The site on this target, ribosome-binding factor A from an Acidobacteriota bacterium, poses a mixed chemical problem. Helices, strands and loops place greasy side chains beside charged ones and exposed backbone, so a binder must cover nonpolar surface without stranding polar groups. The binder here is a nanobody, numbered sequentially along its chain rather than by an antibody scheme. All structures and outcomes below are computed, and no affinity has been measured.

Target: MRSQGRRPARVGEIIRMEVSQLLVCELKDPRIGLTTVTDVKMSPDLKQARVYVSVWGGIEERQKTLEGLNNAASHIRHTIGSRLRLRNTPQLSFCYDSSIEYGAKIEELIQKSKQLSQPMDDDNWSTS

Starting nanobody: QVQLQESGGGLVQAGGSLRLSCAASGTITIIIRAGWYRQAPGKEREFVATIWLDGTTNYADSVKGRFTISRDNAKNTVYLQMNSLKPEDTAVYYCAVIQESTRPGIYFDAYWGQGTQVTVSS

Here is the predicted structure of the unmutated complex.
């Protein structure tokens, strides 16, 4: 641990752990299907967290789950901030993780849908 | 690694009953949440029922009052009791579970089964 302060990766791991616990064990919202957190990407200033999820079911189920999660994002953020006693709890946004378990098949579907202008830029936070 | 095997599907007359089972095998830890999904021909996979470790359940509106999800933690098995079956319940039924992960840095793992066919004749 080079600095005793926060690194985006370390804060991302803490957020990943706590959001995973909430989504799997505690949130019983019927709009949120069987879902797991697969990754968290932090902005360099630690003010934003992009939470990637694996969602069960078809495209409609994925869309419903993402809508439910993003609608609950303020509530989830508040809960996390309270538990972790963070001075500045990052804003949360939830995205589907196209890079996991359905790897080759999911990648093929996403490449066919790239004509829909769906940018995937994890390193550019100036416009997100 | 976890494998899920569904069983108990088959052909049944409308008004009849079936009990589906989903047996988990392999490296089982603690199954936190389990569920059943179904996919009819030409349709997307849809939610049917879910059960949490604490016994809390939730059901799709189309099956409430007719279907009951349950679990036997000693056998690592999840069940779906389907009563008052209708032709529109015809589908392949899939089991899914989320368990605590043993992999470093991963907290939960999720698995699907291969599915079991349920056909309800009128």
């Amino acid at each position: 641990m080079r600095s005793q302060g926060r690194r985006p990766a370390r804060v991302g791991e803490i957020i990943r752990m706590e959001v995973s616990q909430l989504l799997v064990c505690e949130l019983k919202d019927p709009r949120i299907g069987l879902t797991t957190v697969t990754d968290v990407k932090m902005s360099p200033d630690l003010k934003q967290a992009r939470v990637y999820v694996s969602v069960w079911g078809g495209i409609e189920e994925r869309q419903k789950t993402l809508e439910g999660l993003n609608n609950a994002a303020s509530h989830i953020r508040h809960t996390i901030g309270s538990r972790l006693r963070l001075r500045n709890t990052p804003q949360l946004s939830f995205c589907y993780d196209s890079s996991i378990e359905y790897g080759a098949k999911i990648e093929e579907l996403i490449q066919k849908s790239k004509q829909l202008s769906q940018p995937m830029d994890d390193d550019n936070w100036s416009t997100s | 690694q976890v494998q899920l095997q569904e069983s108990g599907g088959g052909l049944v007359q409308a008004g009849g009953s079936l009990r589906l089972s989903c047996a988990a095998s392999g490296t089982i830890t603690i199954i936190i949440r389990a569920g059943w999904y179904r996919q009819a021909p030409g349709k997307e996979r849809e939610f049917v029922a879910t059960i949490w470790l604490d016994g809390t359940t939730n059901y799709a509106d189309s099956v409430k009052g007719r279907f009951t999800i349950s679990r036997d933690n000693a056998k690592n098995t999840v069940y779906l009791q389907m009563n008052s079956l209708k032709p529109e319940d015809t589908a392949v039924y899939y089991c899914a579970v989320i368990q605590e992960s043993t992999r470093p840095g991963i907290y939960f793992d999720a698995y699907w089964g291969q599915g079991t066919q349920v056909t309800v004749s009128s």

Each variant makes one edit to the running best, initially the starting nanobody, and is compared with it.

Q: What does Phe108Val, in the nanobody's CDR3 loop, do?

A: It is predicted to weaken binding. Phe108 lies against target helix residues Ser20, Gln21, Val24 and Cys25, whereas valine reaches only Val24 and Thr36. The binder's Ile32 also loses target Cys25, and its Ile98 loses Val24. The ring probably both covers the helix and supports neighboring contacts, so it stays.

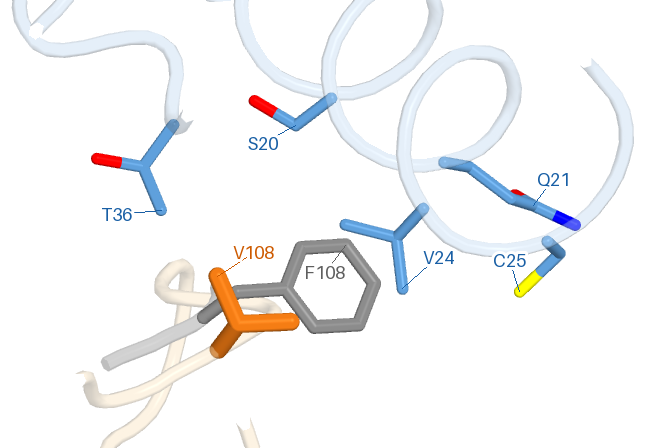
Phe108Val with target Ser20, Gln21, Val24, Cys25 and Thr36; close-ups show the old side chain gray, the new orange and target residues blue. Each close-up shows one of several predicted models, with close polar atoms joined by dashes; the text goes by what most predictions agree on, which may be fewer bonds.

Q: How does Ile28Val in CDR1 fare?

A: The calculation sees essentially no difference. Neither side chain keeps in contact with the target, so trimming a methyl group presumably costs the interface nothing. Ile28 is kept.

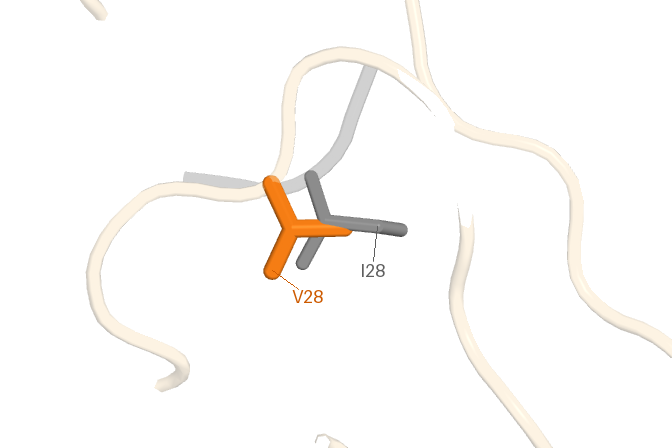
Ile28Val, with no target residue near enough to draw.

Q: What follows from Tyr107Lys in CDR3?

A: The predicted effect is positive. Tyrosine rests on target Arg16, Met17 and Ser20; lysine keeps Met17 and Ser20 and trades Arg16 for Gln21. No salt bridge appears, so the gain may come from a flexible hydrocarbon chain fitting along the helix better than a rigid ring. Lys107 joins the running best.

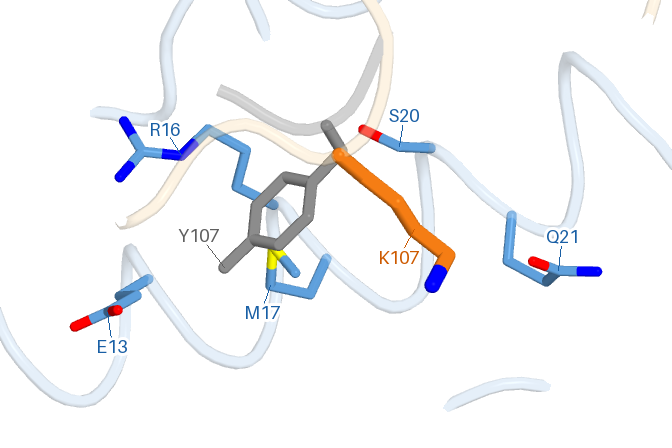
Tyr107Lys with target Glu13, Arg16, Met17, Ser20 and Gln21.

Q: Where does Asp54Asn, in CDR2, leave the design?

A: It scores below the running best. Asp54 forms a salt bridge with Lys28 in a target loop, while the similarly shaped but neutral asparagine holds no lasting contact. The binder's Tyr94 gains target Trp56, but Phe108 loses Gln21. The lost charge pair plausibly contributes in this design, and aspartate remains.

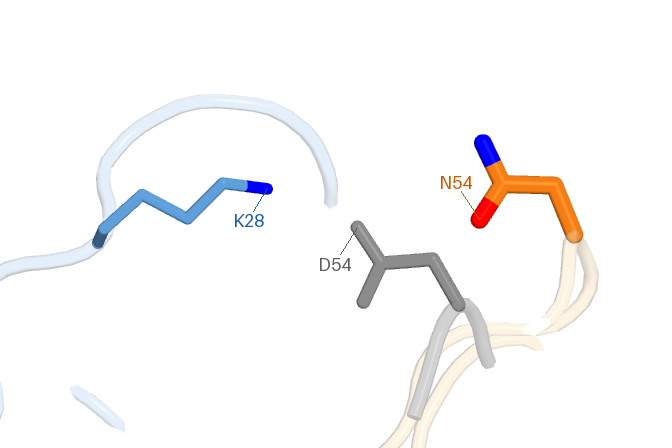
Asp54Asn with target Lys28.

Q: What is the effect of Arg33Tyr in CDR1?

A: The calculation strongly disfavors it. Arg33 hydrogen-bonds to the backbone of target Ile32 and Gly33 and leans on Leu34. With tyrosine, the nanobody cannot be placed reliably, so new contacts are unknown. A stiff phenol is probably a poor substitute for a long, flexible donor to backbone carbonyls. Arg33 is retained.

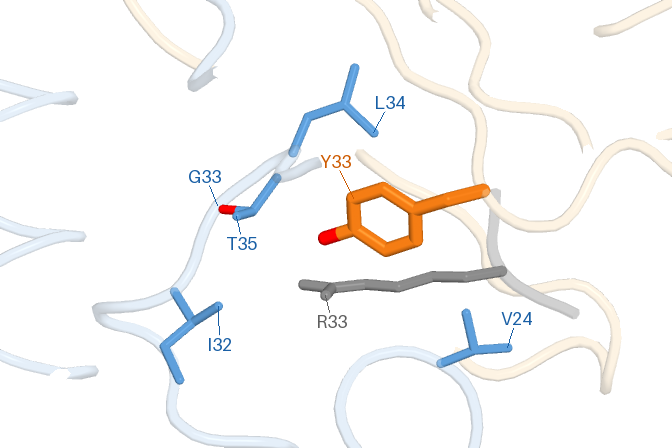
Arg33Tyr with target Val24, Ile32, Gly33, Leu34 and Thr35.

Q: And Asn58Phe, in CDR2?

A: This variant scores about level with the running best. Asn58 touches target Pro30 and hydrogen-bonds to its backbone. Phenylalanine gives up that bond but lies against both Pro30 and Lys28, perhaps an even exchange of polar for nonpolar contact. The edit is not adopted.

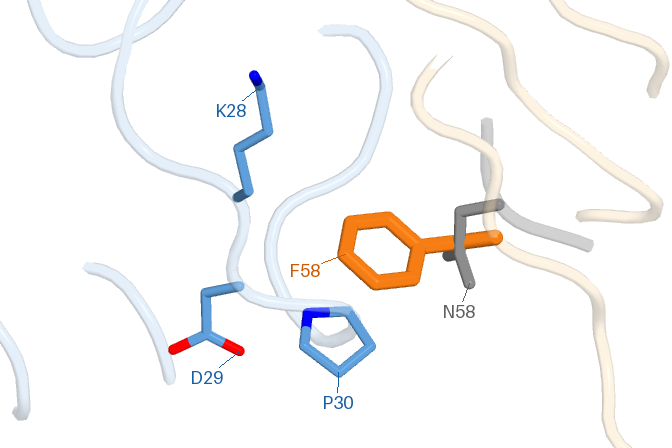
Asn58Phe with target Lys28, Asp29 and Pro30.

Q: How does the design respond to Phe108Leu in CDR3?

A: Binding is predicted to weaken greatly. Phenylalanine spans target Ser20, Gln21, Val24 and Cys25, while the leucine variant yields no trustworthy binding arrangement. Leucine is hydrophobic too, which suggests that this patch needs the ring's breadth and flatness as well. Phe108 stays.

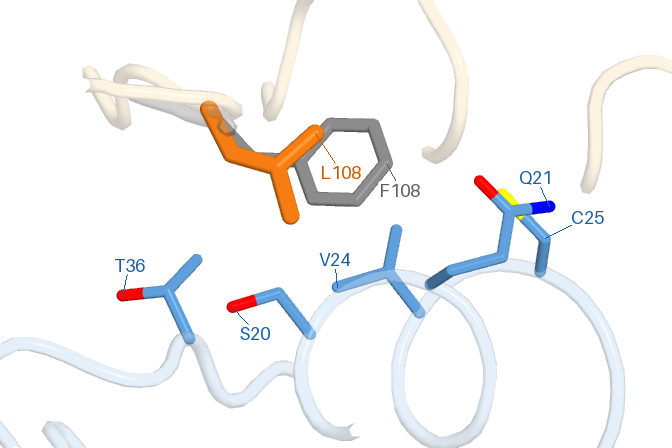
Phe108Leu overlaid on the earlier design's pose, with target Ser20, Gln21, Val24, Cys25 and Thr36.

Q: What comes of Asn58His in CDR2?

A: The predicted effect is neutral. Histidine still touches target Pro30 but lacks asparagine's hydrogen bond to its backbone. Since phenylalanine also does without that bond, it seems dispensable. The running best keeps Asn58.

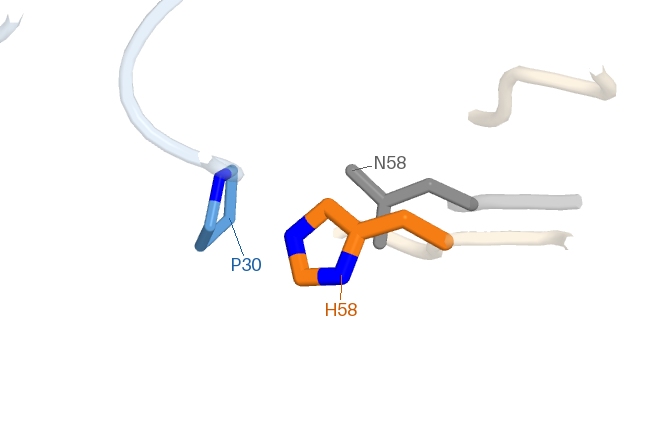
Asn58His with target Pro30.

Q: What does Phe108Val do now that the binder carries Lys107?

A: Its predicted effect is strongly negative. The ring's contacts from target Ser20 to Cys25 give way to a complex too uncertain to interpret. The penalty is larger than before, possibly because the design relies more on Phe108 without the neighboring tyrosine. The edit is dropped.

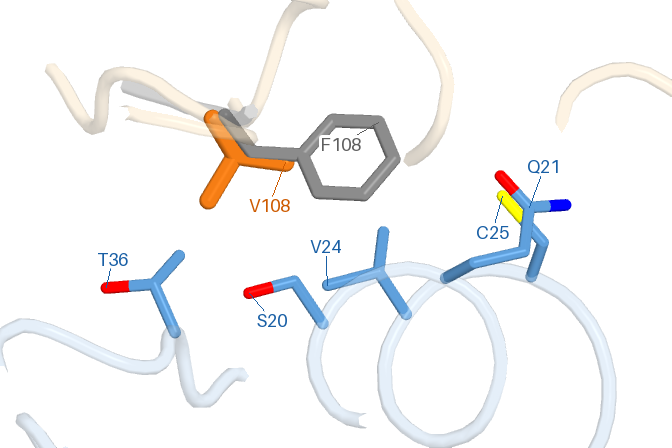
Phe108Val overlaid on the earlier design's pose, with target Ser20, Gln21, Val24, Cys25 and Thr36.

Q: How does Ile32Glu, in the nanobody's CDR1, turn out?

A: It is predicted to strengthen binding. Isoleucine touches target Val24 and Cys25, and glutamate only Cys25. Meanwhile the binder's Arg33 moves its hydrogen bonding from the backbone of target Ile32 and Gly33 to that of Val24. Glutamate finds no charged partner, so this rearrangement may be the benefit, though the contacts cannot establish that. Glu32 is carried forward.

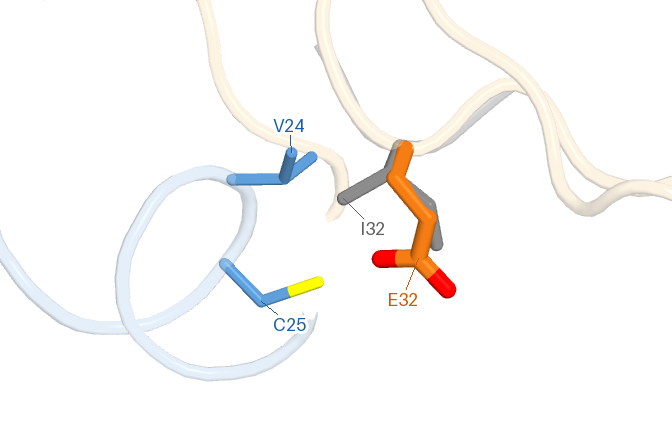
Binder edit Ile32Glu with target Val24 and Cys25.

Q: What about Arg33His, next door in CDR1?

A: The calculation disfavors this edit. Arginine now rests on target Val24 and hydrogen-bonds to its backbone; histidine merely touches Leu34. Shorter and usually uncharged, it probably cannot reach and hold the backbone in the same way. Neither ring tried here replaces Arg33, which remains.

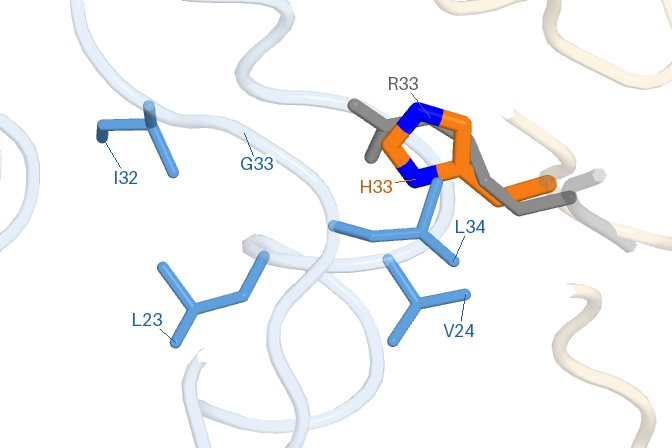
Arg33His with target Leu23, Val24, Ile32, Gly33 and Leu34.

Q: What happens with Trp52Asp in CDR2?

A: It scores far below the running best. Tryptophan covers target Cys25 and Lys28 and hydrogen-bonds to the Val24 backbone. Aspartate offers only a salt bridge to Lys28. The binder's Arg33 shifts to the backbone of target Leu27 and Gly33, near the like charge of Lys28. Binder Glu32 loses Cys25, and Glu44 and Thr56 lose hydrogen bonds to the Glu60 backbone and Lys28, respectively. A charge pair apparently cannot replace the ring's packing, so Trp52 stays.

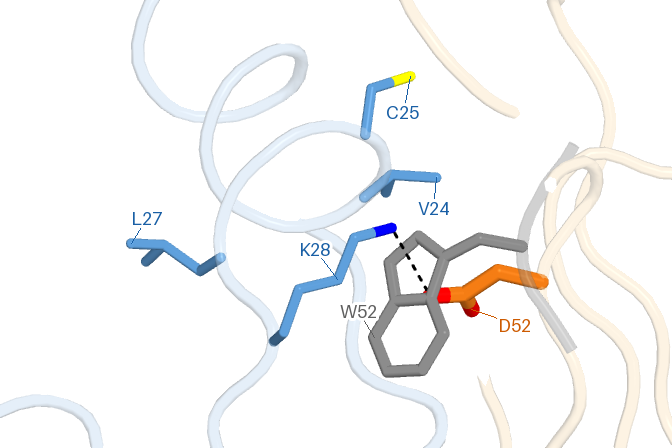
Trp52Asp with target Val24, Cys25, Leu27 and Lys28.

Q: How does Ile106Tyr in CDR3 compare?

A: Predicted binding hardly changes. Isoleucine only grazes target Arg16 and Met17, while tyrosine settles against Arg16. This contact is probably too peripheral to matter much, and Ile106 is kept.

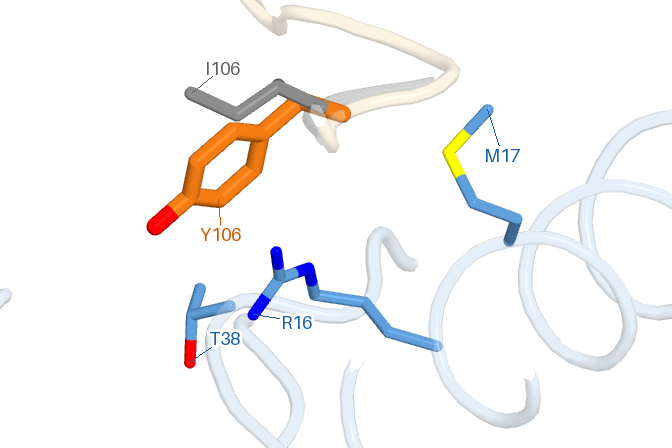
Ile106Tyr with target Arg16, Met17 and Thr38.

Q: What does the calculation make of Trp52Tyr in CDR2?

A: The variant roughly ties with the running best. Tyrosine preserves the packing on target Cys25 and Lys28 and hydrogen-bonds to the backbone of Leu27 instead of Val24. The binder's Arg33 gains a bond to the target Leu23 backbone, while Thr56 loses its bond to Lys28. Set beside aspartate, this suggests that either aromatic ring with a donor will serve. Trp52 is retained.

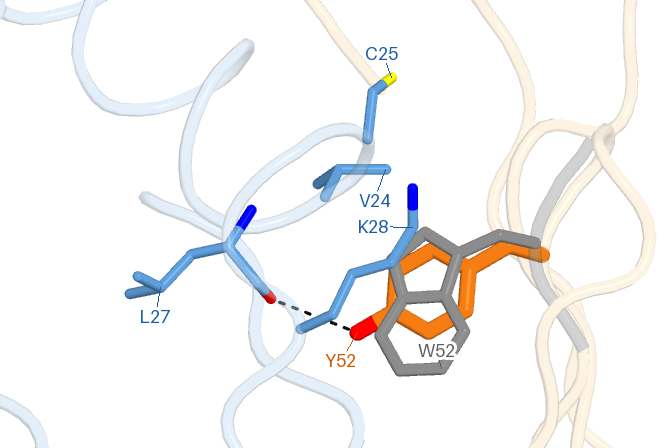
Trp52Tyr with target Val24, Cys25, Leu27 and Lys28.

Q: What results from Glu32Lys in CDR1?

A: The calculation has no clear preference. Lysine touches target Cys25 just as glutamate does. Since reversing the charge matters so little, the earlier gain probably reflects replacing branched isoleucine with a flexible polar chain. Glu32 stays.

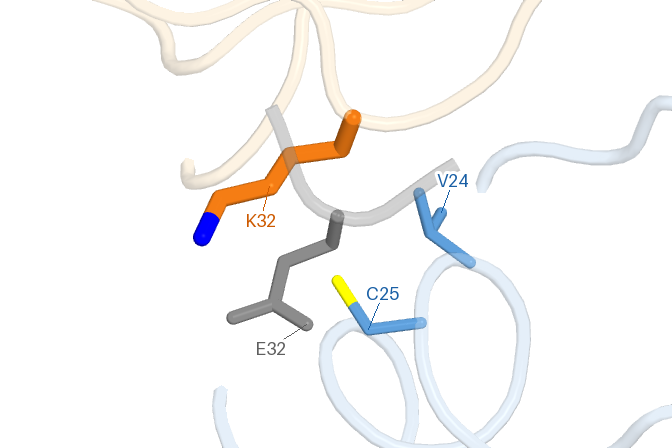
Glu32Lys with target Cys25 and Val24.

Q: How does Asp54Gln in CDR2 perform?

A: It scores about the same as the running best. Glutamine makes no stable contact, so the salt bridge to target Lys28 disappears, along with binder Thr56's hydrogen bond to that lysine. The bridge therefore seems inessential here. The contacts do not explain why asparagine fared worse, and that edit was made in an earlier design. Asp54 is kept.

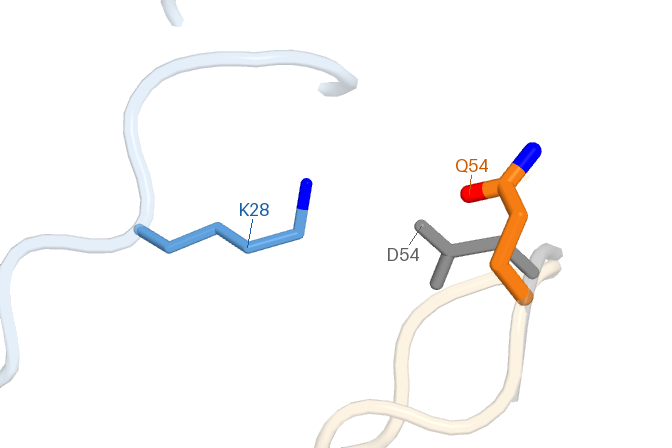
Asp54Gln with target Lys28.

Q: And Thr56Gly, also in CDR2?

A: The predicted effect is negligible. Threonine packs against target Lys28 and hydrogen-bonds to it, whereas glycine scarcely brushes it. With the binder's Trp52 and Asp54 available to that lysine, threonine may be redundant. The running best is unchanged.

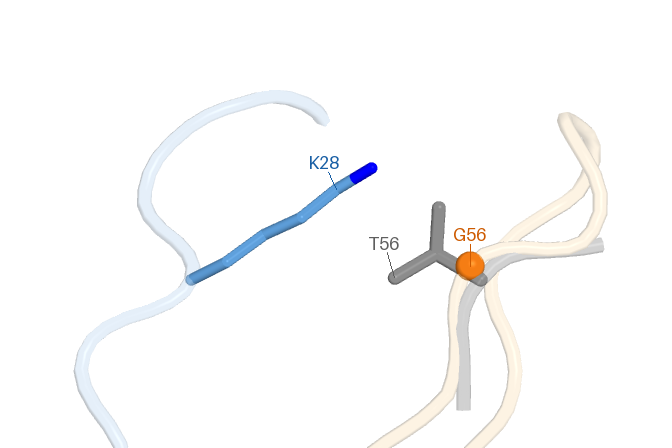
Thr56Gly with target Lys28.

Q: What does Tyr111Phe in CDR3 bring?

A: Predicted binding stays about where it was. Tyrosine makes only glancing contact with target Trp56, and phenylalanine has no persistent partner. The binder's Thr56 also loses its bond to target Lys28. The tyrosine hydroxyl appears to add little, and the edit is not taken up.

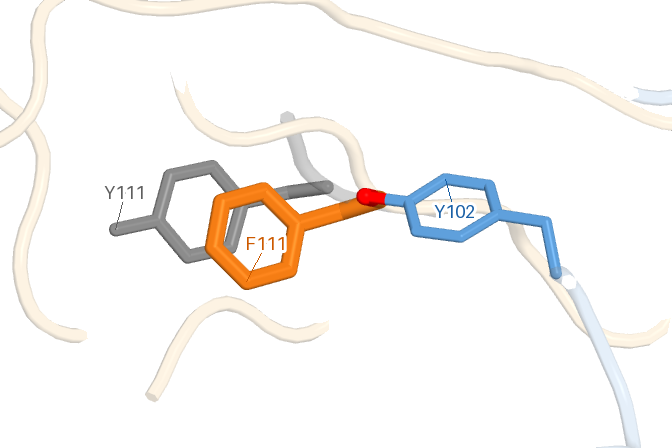
Tyr111Phe with target Tyr102.

The best design overall carries Tyr107Lys and Ile32Glu. It scores far above the starting nanobody, and its interface is predicted with confidence.

Final nanobody: QVQLQESGGGLVQAGGSLRLSCAASGTITIIERAGWYRQAPGKEREFVATIWLDGTTNYADSVKGRFTISRDNAKNTVYLQMNSLKPEDTAVYYCAVIQESTRPGIKFDAYWGQGTQVTVSS

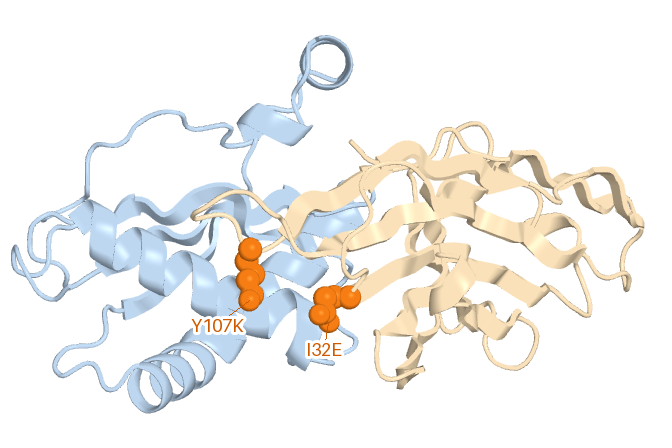
The final complex, with the target pale blue, the binder pale orange and side chains that differ from the start as orange spheres.

What, then, does this target want? The predictions favor an interface built around its Val24 and Cys25, with three binder positions carrying much of the load. Position 108 prefers phenylalanine's broad ring across the helix. Position 33 prefers arginine, a long donor that reaches target backbone. Position 52 prefers tryptophan or tyrosine, covering Cys25 and Lys28 while hydrogen-bonding to backbone.

Beside these, the predictions favor lysine over tyrosine at binder position 107, and a flexible polar chain of either charge at 32. Aspartate is a safe choice at 54, though glutamine is tolerated. Positions 28, 56, 58, 106 and 111 accept the substitutions tried. The modelled interface also gathers binder Tyr37, Ala96, Ile98, Ala110 and Trp112 around target Trp56, but none of these was edited, so their importance is untested.

The calculations argue against smaller aliphatic side chains at binder position 108, tyrosine or histidine at 33, asparagine at 54, and trading the ring at 52 for a salt bridge.